User: A methionine followed by a pair of valines lies on a strand at this site on a SPOR domain-containing protein. How do changes to a minibinder play out here?

The target is: MLITNRKGADMVDFNDLYVKADLAGVKAGNDALPTPMVVGSPTTPLGDDIDPKKPMYFVNDGVCGFAWVNIKPARGKFITWLKSMGIGRKDSYYGGYTIWVSGFGQSYERKNAYANAFAKVLNDNGIKAYAMGRLD

The starting binder is: SPHSRRAFIVAMKDGDRDVTGRVVNDDGRLTAEILGASEPADDADARRIREFMEAAVRFVLRLEQ

Backbone model:
Amino acid sequence: MLITNRKGADMVDFNDLYVKADLAGVKAGNDALPTPMVVGSPTTPLGDDIDPKKPMYFVNDGVCGFAWVNIKPARGKFITWLKSMGIGRKDSYYGGYTIWVSGFGQSYERKNAYANAFAKVLNDNGIKAYAMGRLD
Amino acid sequence: SPHSRRAFIVAMKDGDRDVTGRVVNDDGRLTAEILGASEPADDADARRIREFMEAAVRFVLRLEQ
Repeated sequence: MLITNRKGADMVDFNDLYVKADLAGVKAGNDALPTPMVVGSPTTPLGDDIDPKKPMYFVNDGVCGFAWVNIKPARGKFITWLKSMGIGRKDSYYGGYTIWVSGFGQSYERKNAYANAFAKVLNDNGIKAYAMGRLD
Repeated sequence: SPHSRRAFIVAMKDGDRDVTGRVVNDDGRLTAEILGASEPADDADARRIREFMEAAVRFVLRLEQ
């Protein structure tokens, strides 16, 4: 009376889990609205207002950066499945297992939104994960 | 090269909140100060504000190259 076919069911479940996480990530990344940044010179040496008579720079798509999903621990059946599919790699610096966000060009905010939504789906399914990233 | 000190005001809109900061380039050493921001609603909001200021510093660094 042992559940001997869990290996097959686990692999199907992991594929469905990965696809669900990826779809949630894609939706979140596409729905994100990067926050614009304006950079200028102060009107006075100690002031906090931007002088409109000096050069101003508008960064409308937000800042450039990278994001990834970190899964801890870097072991277990889901990690084994990821490795068998060629997805992700062990993270020797931060520990855990890392899935890079490859989409959304250079947009950090969209990449971070993907990573957060992907991680939420994993956490909702018992896999501890969180979004990480760094600016370019 | 000659010693220089230049200040920049950076502004970002975060939902219904504005974030304003100052980035100073003092002879290649960049420092940043948050001048105005609403109190963070949670840890994610606080992280987003810090990320905005870090991005501003990197932009100013590239601008001043």

Advisor: All the structures and effects come from computed models of the interface, not from experiments. The starting binder has no reliably modelled placement and is the current lead until a mutant surpasses it.

User: What happens with binder mutations Lys13 to Tyr and Asp14 to Thr?

Advisor: Predicted binding is essentially unchanged. Both sit on the binder's first strand, and the model still finds no convincing way to dock it.

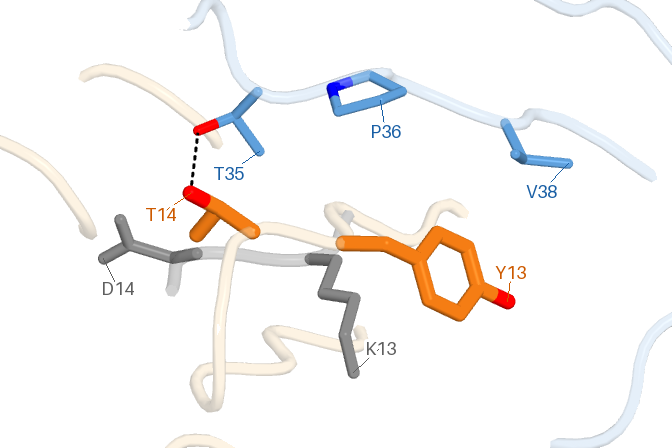
Lys13 to Tyr and Asp14 to Thr, with old side chains gray, new ones orange, and target Thr35, Pro36 and Val38 blue. These views use one predicted model apiece and draw its polar contacts as dashes; the text follows the consensus of the predictions, so the two can differ.

User: And Ala11 to Ile with Lys13 to Phe?

Advisor: This mutant is predicted to bind more tightly and becomes the current lead. A defined complex appears, with Ile11 and Phe13 making backbone hydrogen bonds to target Val38 and Pro36 respectively, as paired strands do. Ile11 rests against target Ile50, and Phe13 against Pro36 and Val38. Covering these nonpolar residues probably steadies the pairing.

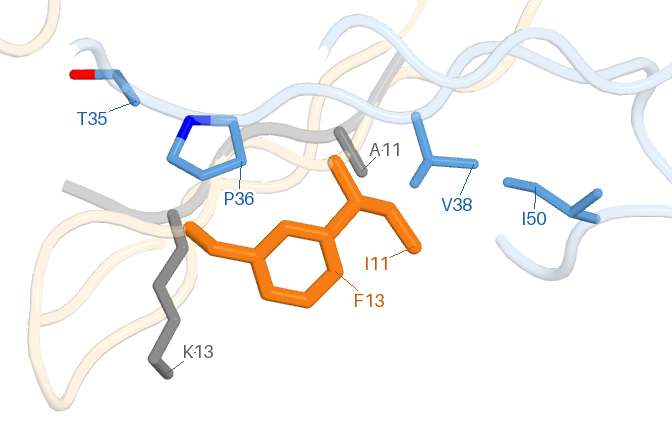
Ala11 to Ile and Lys13 to Phe near target Pro36, Val38 and Ile50.

User: Ile9 to Met and Arg62 to Ala?

Advisor: The pair is predicted to impair binding. On the strand, Met9 keeps isoleucine's backbone bond to target Gly40 and its contacts with Pro42, Asp48 and Ile50. On the helix, Ala62 gives up only a glancing touch on target Cys64 and Asp136. The contacts leave the decline unexplained.

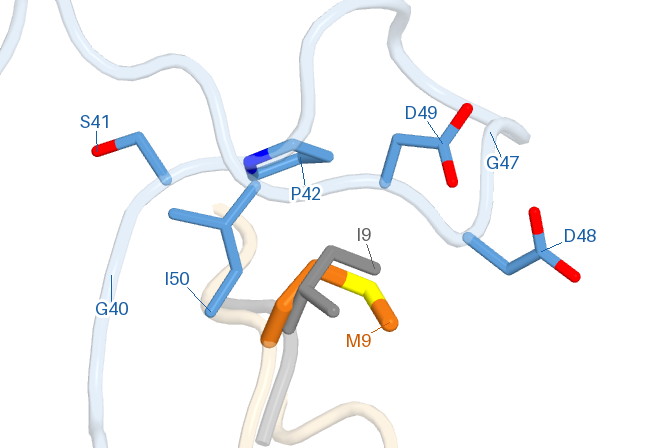
Ile9 to Met near target Gly40, Pro42, Asp48 and Ile50.

User: What about Leu35 to His, Arg48 to Phe and Arg62 to Tyr?

Advisor: Predicted binding is far weaker, with no dependable docking. In the current lead, the binder's loop residue Leu35 leans on target Asp48, while both helix arginines only graze the target. No single culprit stands out.

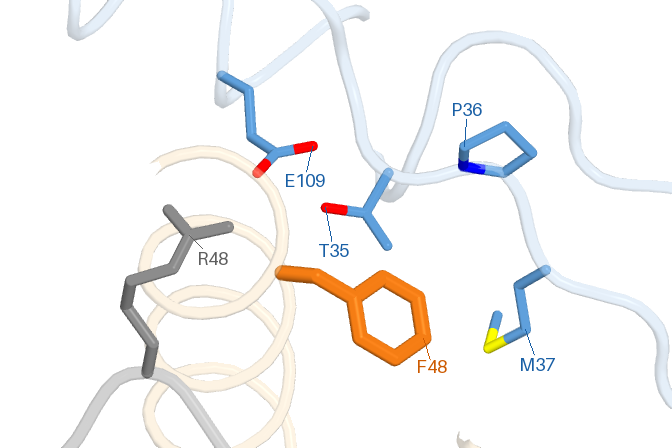
Arg48 to Phe, overlaid on the earlier pose, near target Thr35 and Glu109.

User: Ile9 to Lys, Met12 to Ala, Arg22 to Met and Arg58 to Trp?

Advisor: Together they are predicted to impair binding. Lys9 adds hydrogen bonds to the backbone of target Gly47 and Asp48, but Met22, on the second strand, loses arginine's bonds to the same loop. Ala12 retains little contact with target Met37, and Trp58 lies on target Leu135 as arginine does. Binder Phe59 also leaves Met37, so poorer coverage there may contribute.

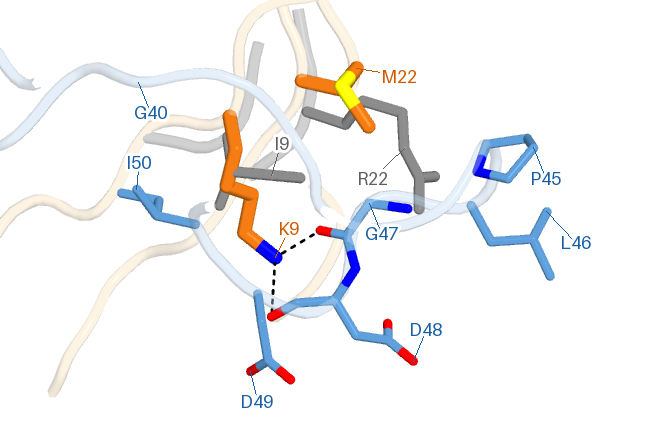
Ile9 to Lys and Arg22 to Met near target Leu46, Gly47 and Asp48.

User: Ile11 to Phe, Phe59 to Val and Leu63 to Met?

Advisor: The mutant is predicted to bind more weakly and has no settled position. The mutations alter the contact with target Ile50 and the helix face covering target Met37, Val39, Tyr57 and Val59. Valine may be too small to replace the ring, or Phe11 too bulky.

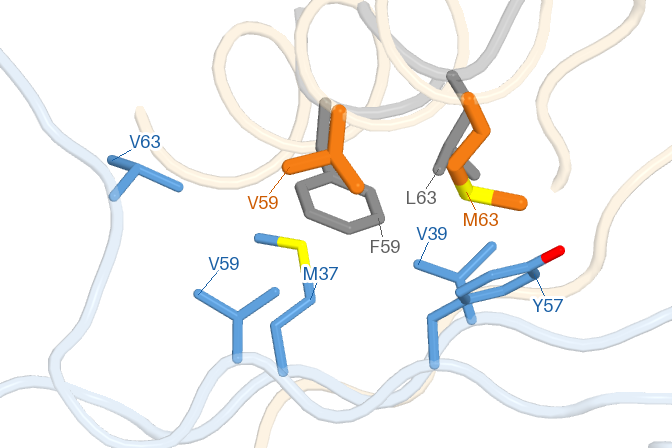
Phe59 to Val and Leu63 to Met near target Met37, Val39, Tyr57 and Val59.

User: Phe13 to Ser with Ala56 to Met?

Advisor: These are predicted to impair binding, leaving the docking uncertain. Serine cannot cover target Pro36 and Val38 as phenylalanine does, and methionine may crowd the spot where Ala56 skims target Met37.

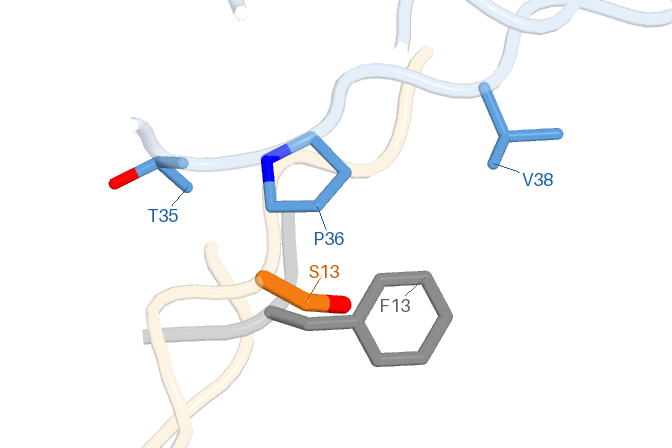
Phe13 to Ser near target Pro36 and Val38.

User: Ile9 to Pro, Asp14 to Gly, Leu35 to Pro and Arg58 to Ala?

Advisor: Binding is predicted to weaken sharply, and no credible complex forms. Proline lacks the backbone NH used in strand pairing, so it likely disrupts the link to target Gly40. Side chains that touch target Asp48 and Leu135 also go.

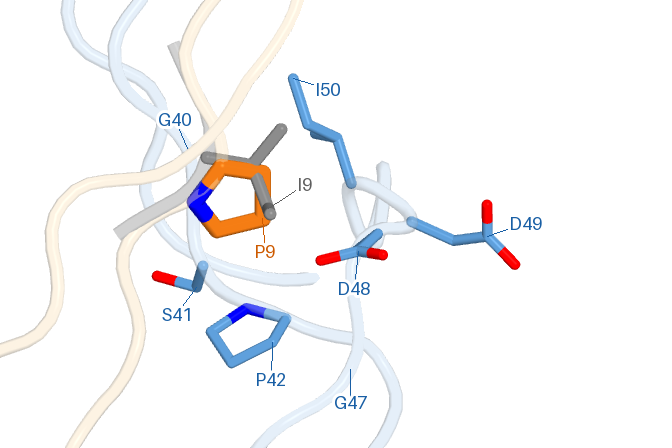
Ile9 to Pro near target Gly40, Pro42 and Ile50.

User: Arg22 to Ala and Leu63 to Ile?

Advisor: Little changes in predicted binding, so the current lead stands. Ile63 meets target Tyr57 as leucine does. Ala22 drops the hydrogen bonds to the backbone of target Leu46 and Gly47, suggesting they are dispensable here.

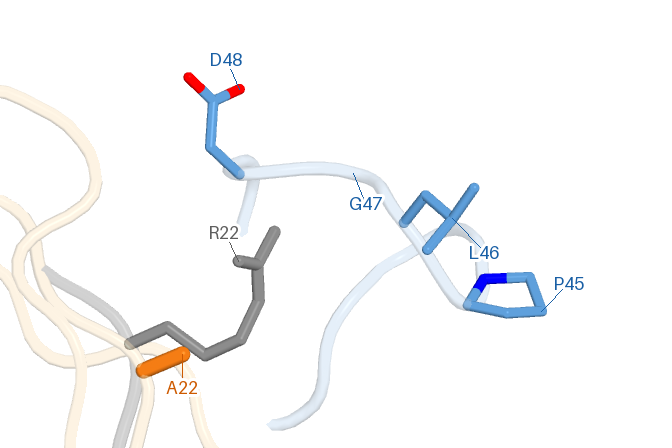
Arg22 to Ala near target Leu46, Gly47 and Asp48.

User: Met12 to Ala with Phe52 to Leu?

Advisor: The combination is predicted to improve binding and becomes the current lead. Ala12 still contacts target Met37, and Leu52, on the helix, still contacts target Thr35. Elsewhere, binder Arg22 gains a salt bridge to target Asp48, while binder Phe59 leaves Met37. Smaller side chains may let the binder settle differently, though neither mutation can be credited alone.

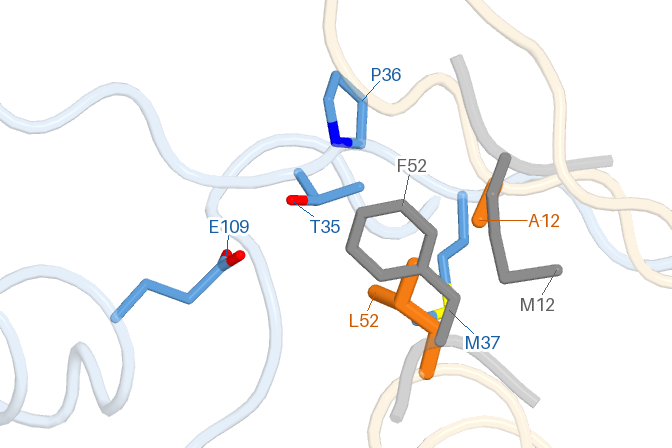
Met12 to Ala and Phe52 to Leu near target Thr35 and Met37.

User: Ile11 to Gln and Arg22 to Met?

Advisor: This mutant is predicted to bind much more weakly, without a trustworthy placement. Polar glutamine is a poor partner for target Ile50, and methionine cannot form the salt bridge to target Asp48. Since earlier mutants dock without Arg22, position 11 is the likelier cause.

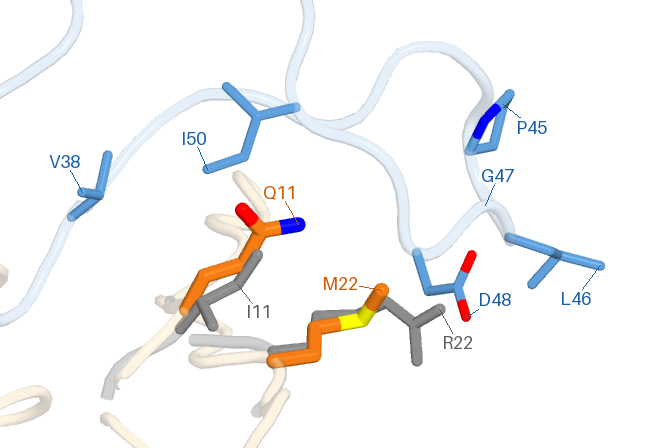
Ile11 to Gln and Arg22 to Met near target Val38, Asp48 and Ile50.

User: Ile9 to Val, Phe59 to Trp, Arg62 to Lys and Leu63 to Asn?

Advisor: Predicted binding stays about level, and the current lead remains. Val9 preserves the strand contacts, and Trp59 covers target Val39, Tyr57 and Val59 as phenylalanine does. Lys62 touches target Asp136 without arginine's salt bridge, and Asn63 lets go of Tyr57. Gains and losses may cancel.

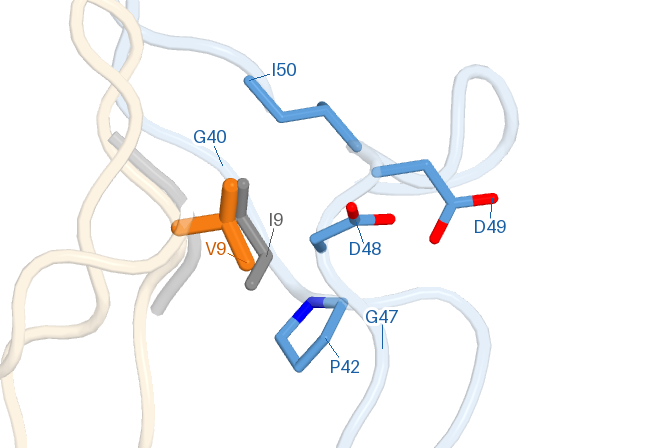
Ile9 to Val near target Gly40, Pro42 and Ile50.

User: Leu52 to Met, Phe59 to Trp and Arg62 to Lys?

Advisor: A large improvement in binding is predicted, making this the current lead. Where leucine reaches only target Thr35, the longer, flexible Met52 also reaches Met37, Val63 and Glu109. Trp59 narrows its contact to target Val59, and Lys62 loses the salt bridge to target Asp136. Those two also occur in the previous, neutral mutant, which points toward Met52 without isolating it.

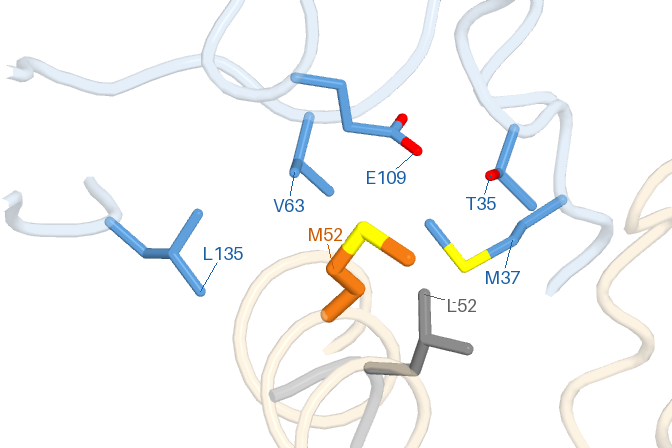
Leu52 to Met near target Thr35, Met37, Val63 and Glu109.

User: Ala7 to Pro and Met52 to Tyr?

Advisor: They are predicted to impair binding severely, and docking becomes unreliable. A rigid tyrosine may not fit where methionine threads between target Met37 and Val63. Proline could also distort the binder's strand near target Ser41 and Pro42.

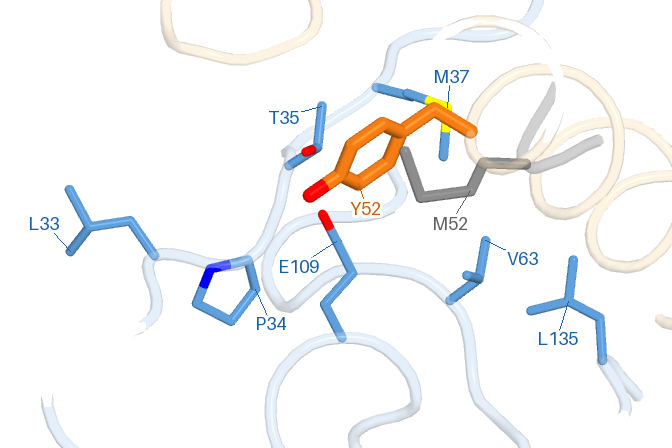
Met52 to Tyr, overlaid on the earlier pose, near target Met37, Val63 and Glu109.

User: Ile9 to Thr, Arg22 to Asp, Met52 to Asn and Ala55 to Met?

Advisor: The mutant is predicted to bind far more weakly. Thr9 keeps its backbone bond but loses target Asp48, and Asp22 replaces a salt bridge to that residue with a like charge. Asn52 hydrogen-bonds to target Thr35 and Glu109, yet both it and Met55, on the helix, lose target Val63. The new polar bonds apparently cannot offset the losses.

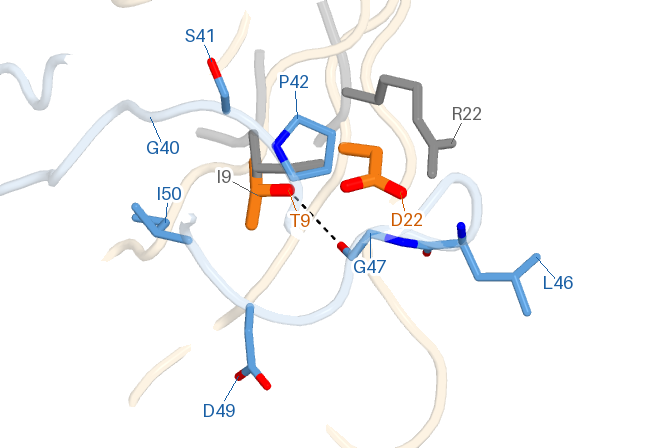
Ile9 to Thr and Arg22 to Asp near target Pro42, Leu46, Gly47 and Ile50.

User: Val10 to Tyr, Arg22 to Ala, Ala55 to Ser and Leu63 to Met?

Advisor: Predicted binding falls steeply, with no clear docking. Tyrosine may overfill the space Val10 occupies against target Met37 and Val39, while serine brings a hydroxyl to nonpolar target Val63 and Leu135. The other two mutations make blame hard to assign.

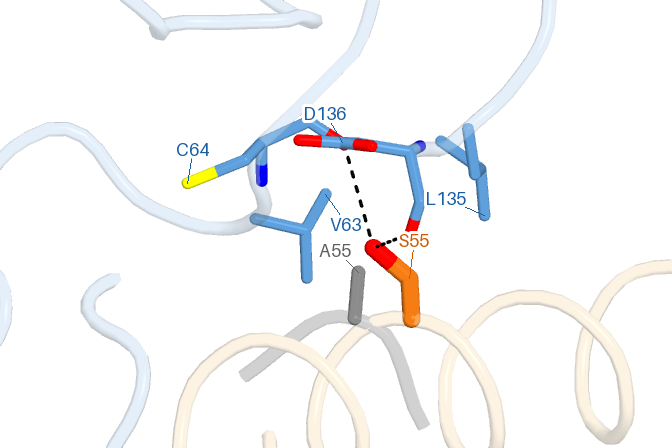
Ala55 to Ser near target Val63 and Leu135.

User: Ala7 to Glu, Met52 to Leu and Lys62 to Arg?

Advisor: This set is predicted to impair binding greatly. Leu52 touches only target Thr35, giving up Met37, Val63 and Glu109, and binder Val60 and Glu64 lose target Tyr57. Glu7 rests on target Pro42, and Arg62 stays peripheral. The result again suggests that methionine's reach matters.

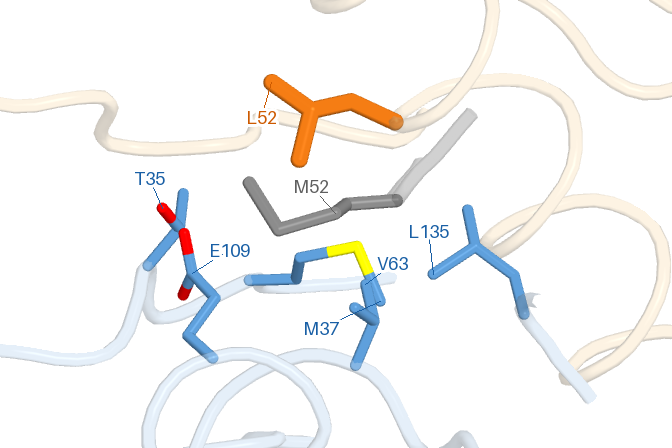
Met52 to Leu near target Thr35, Met37, Val63 and Glu109.

User: Ser1 to Gly, Thr20 to Val, Glu51 to Ala and Lys62 to Arg?

Advisor: The mutant is predicted to bind more tightly and takes over as the current lead. Position 1 has no lasting target contact, and positions 20, 51 and 62 only brush target Asp48, Leu135 and Asp136 respectively, before and after. The contacts do not account for the gain.

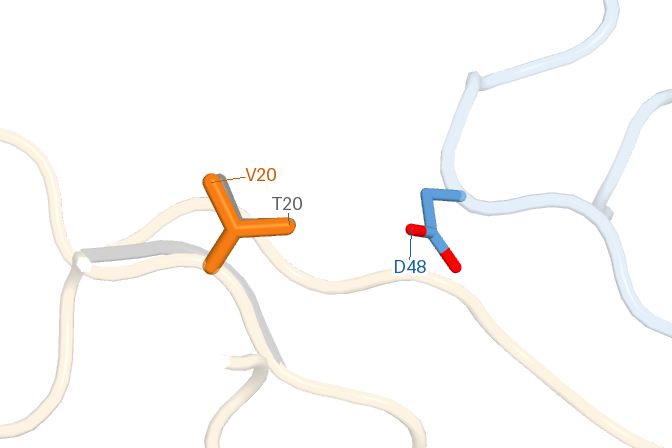
Thr20 to Val near target Asp48.

User: Which design comes out best, and what does this target want?

Advisor: That last mutant is best, with a confidently modelled interface and far tighter predicted binding than the start.

Its sequence is: GPHSRRAFIVIAFDGDRDVVGRVVNDDGRLTAEILGASEPADDADARRIRAMMEAAVRWVLRLEQ

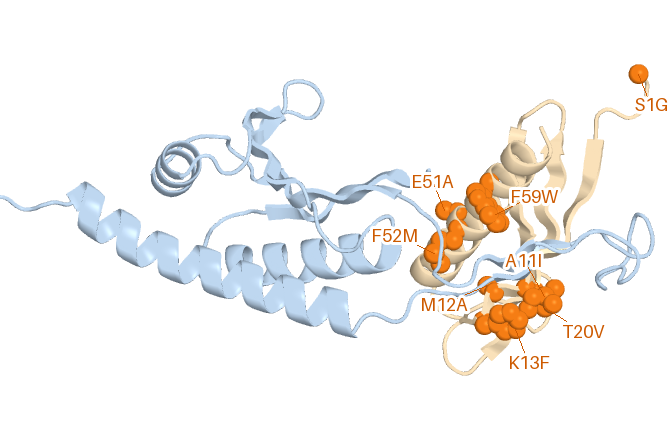
The final complex, with the target pale blue, the binder pale orange, and side chains that differ from the start as orange spheres.

The predictions favor a binder strand whose positions 9, 11 and 13 pair with the backbone of target Gly40, Val38 and Pro36. They favor branched nonpolar residues at 9 and 11 against target Ile50, phenylalanine at 13, and compact Val10 and Ala12 against target Met37.

On the binder's helix, they favor methionine at 52 reaching target Met37 and Val63, alanines at 55 and 56, an aromatic at 59 over target Val59, and nonpolar residues at 60 and 63 against target Tyr57. Binder Arg48 pairs with target Glu109, while Arg22 seems less essential.

They disfavor proline in the pairing strand, polar replacements at 9, 11, 13 or 52, and extra bulk at 10, 55 or 56, although each of these lessons comes from mutations made in combination.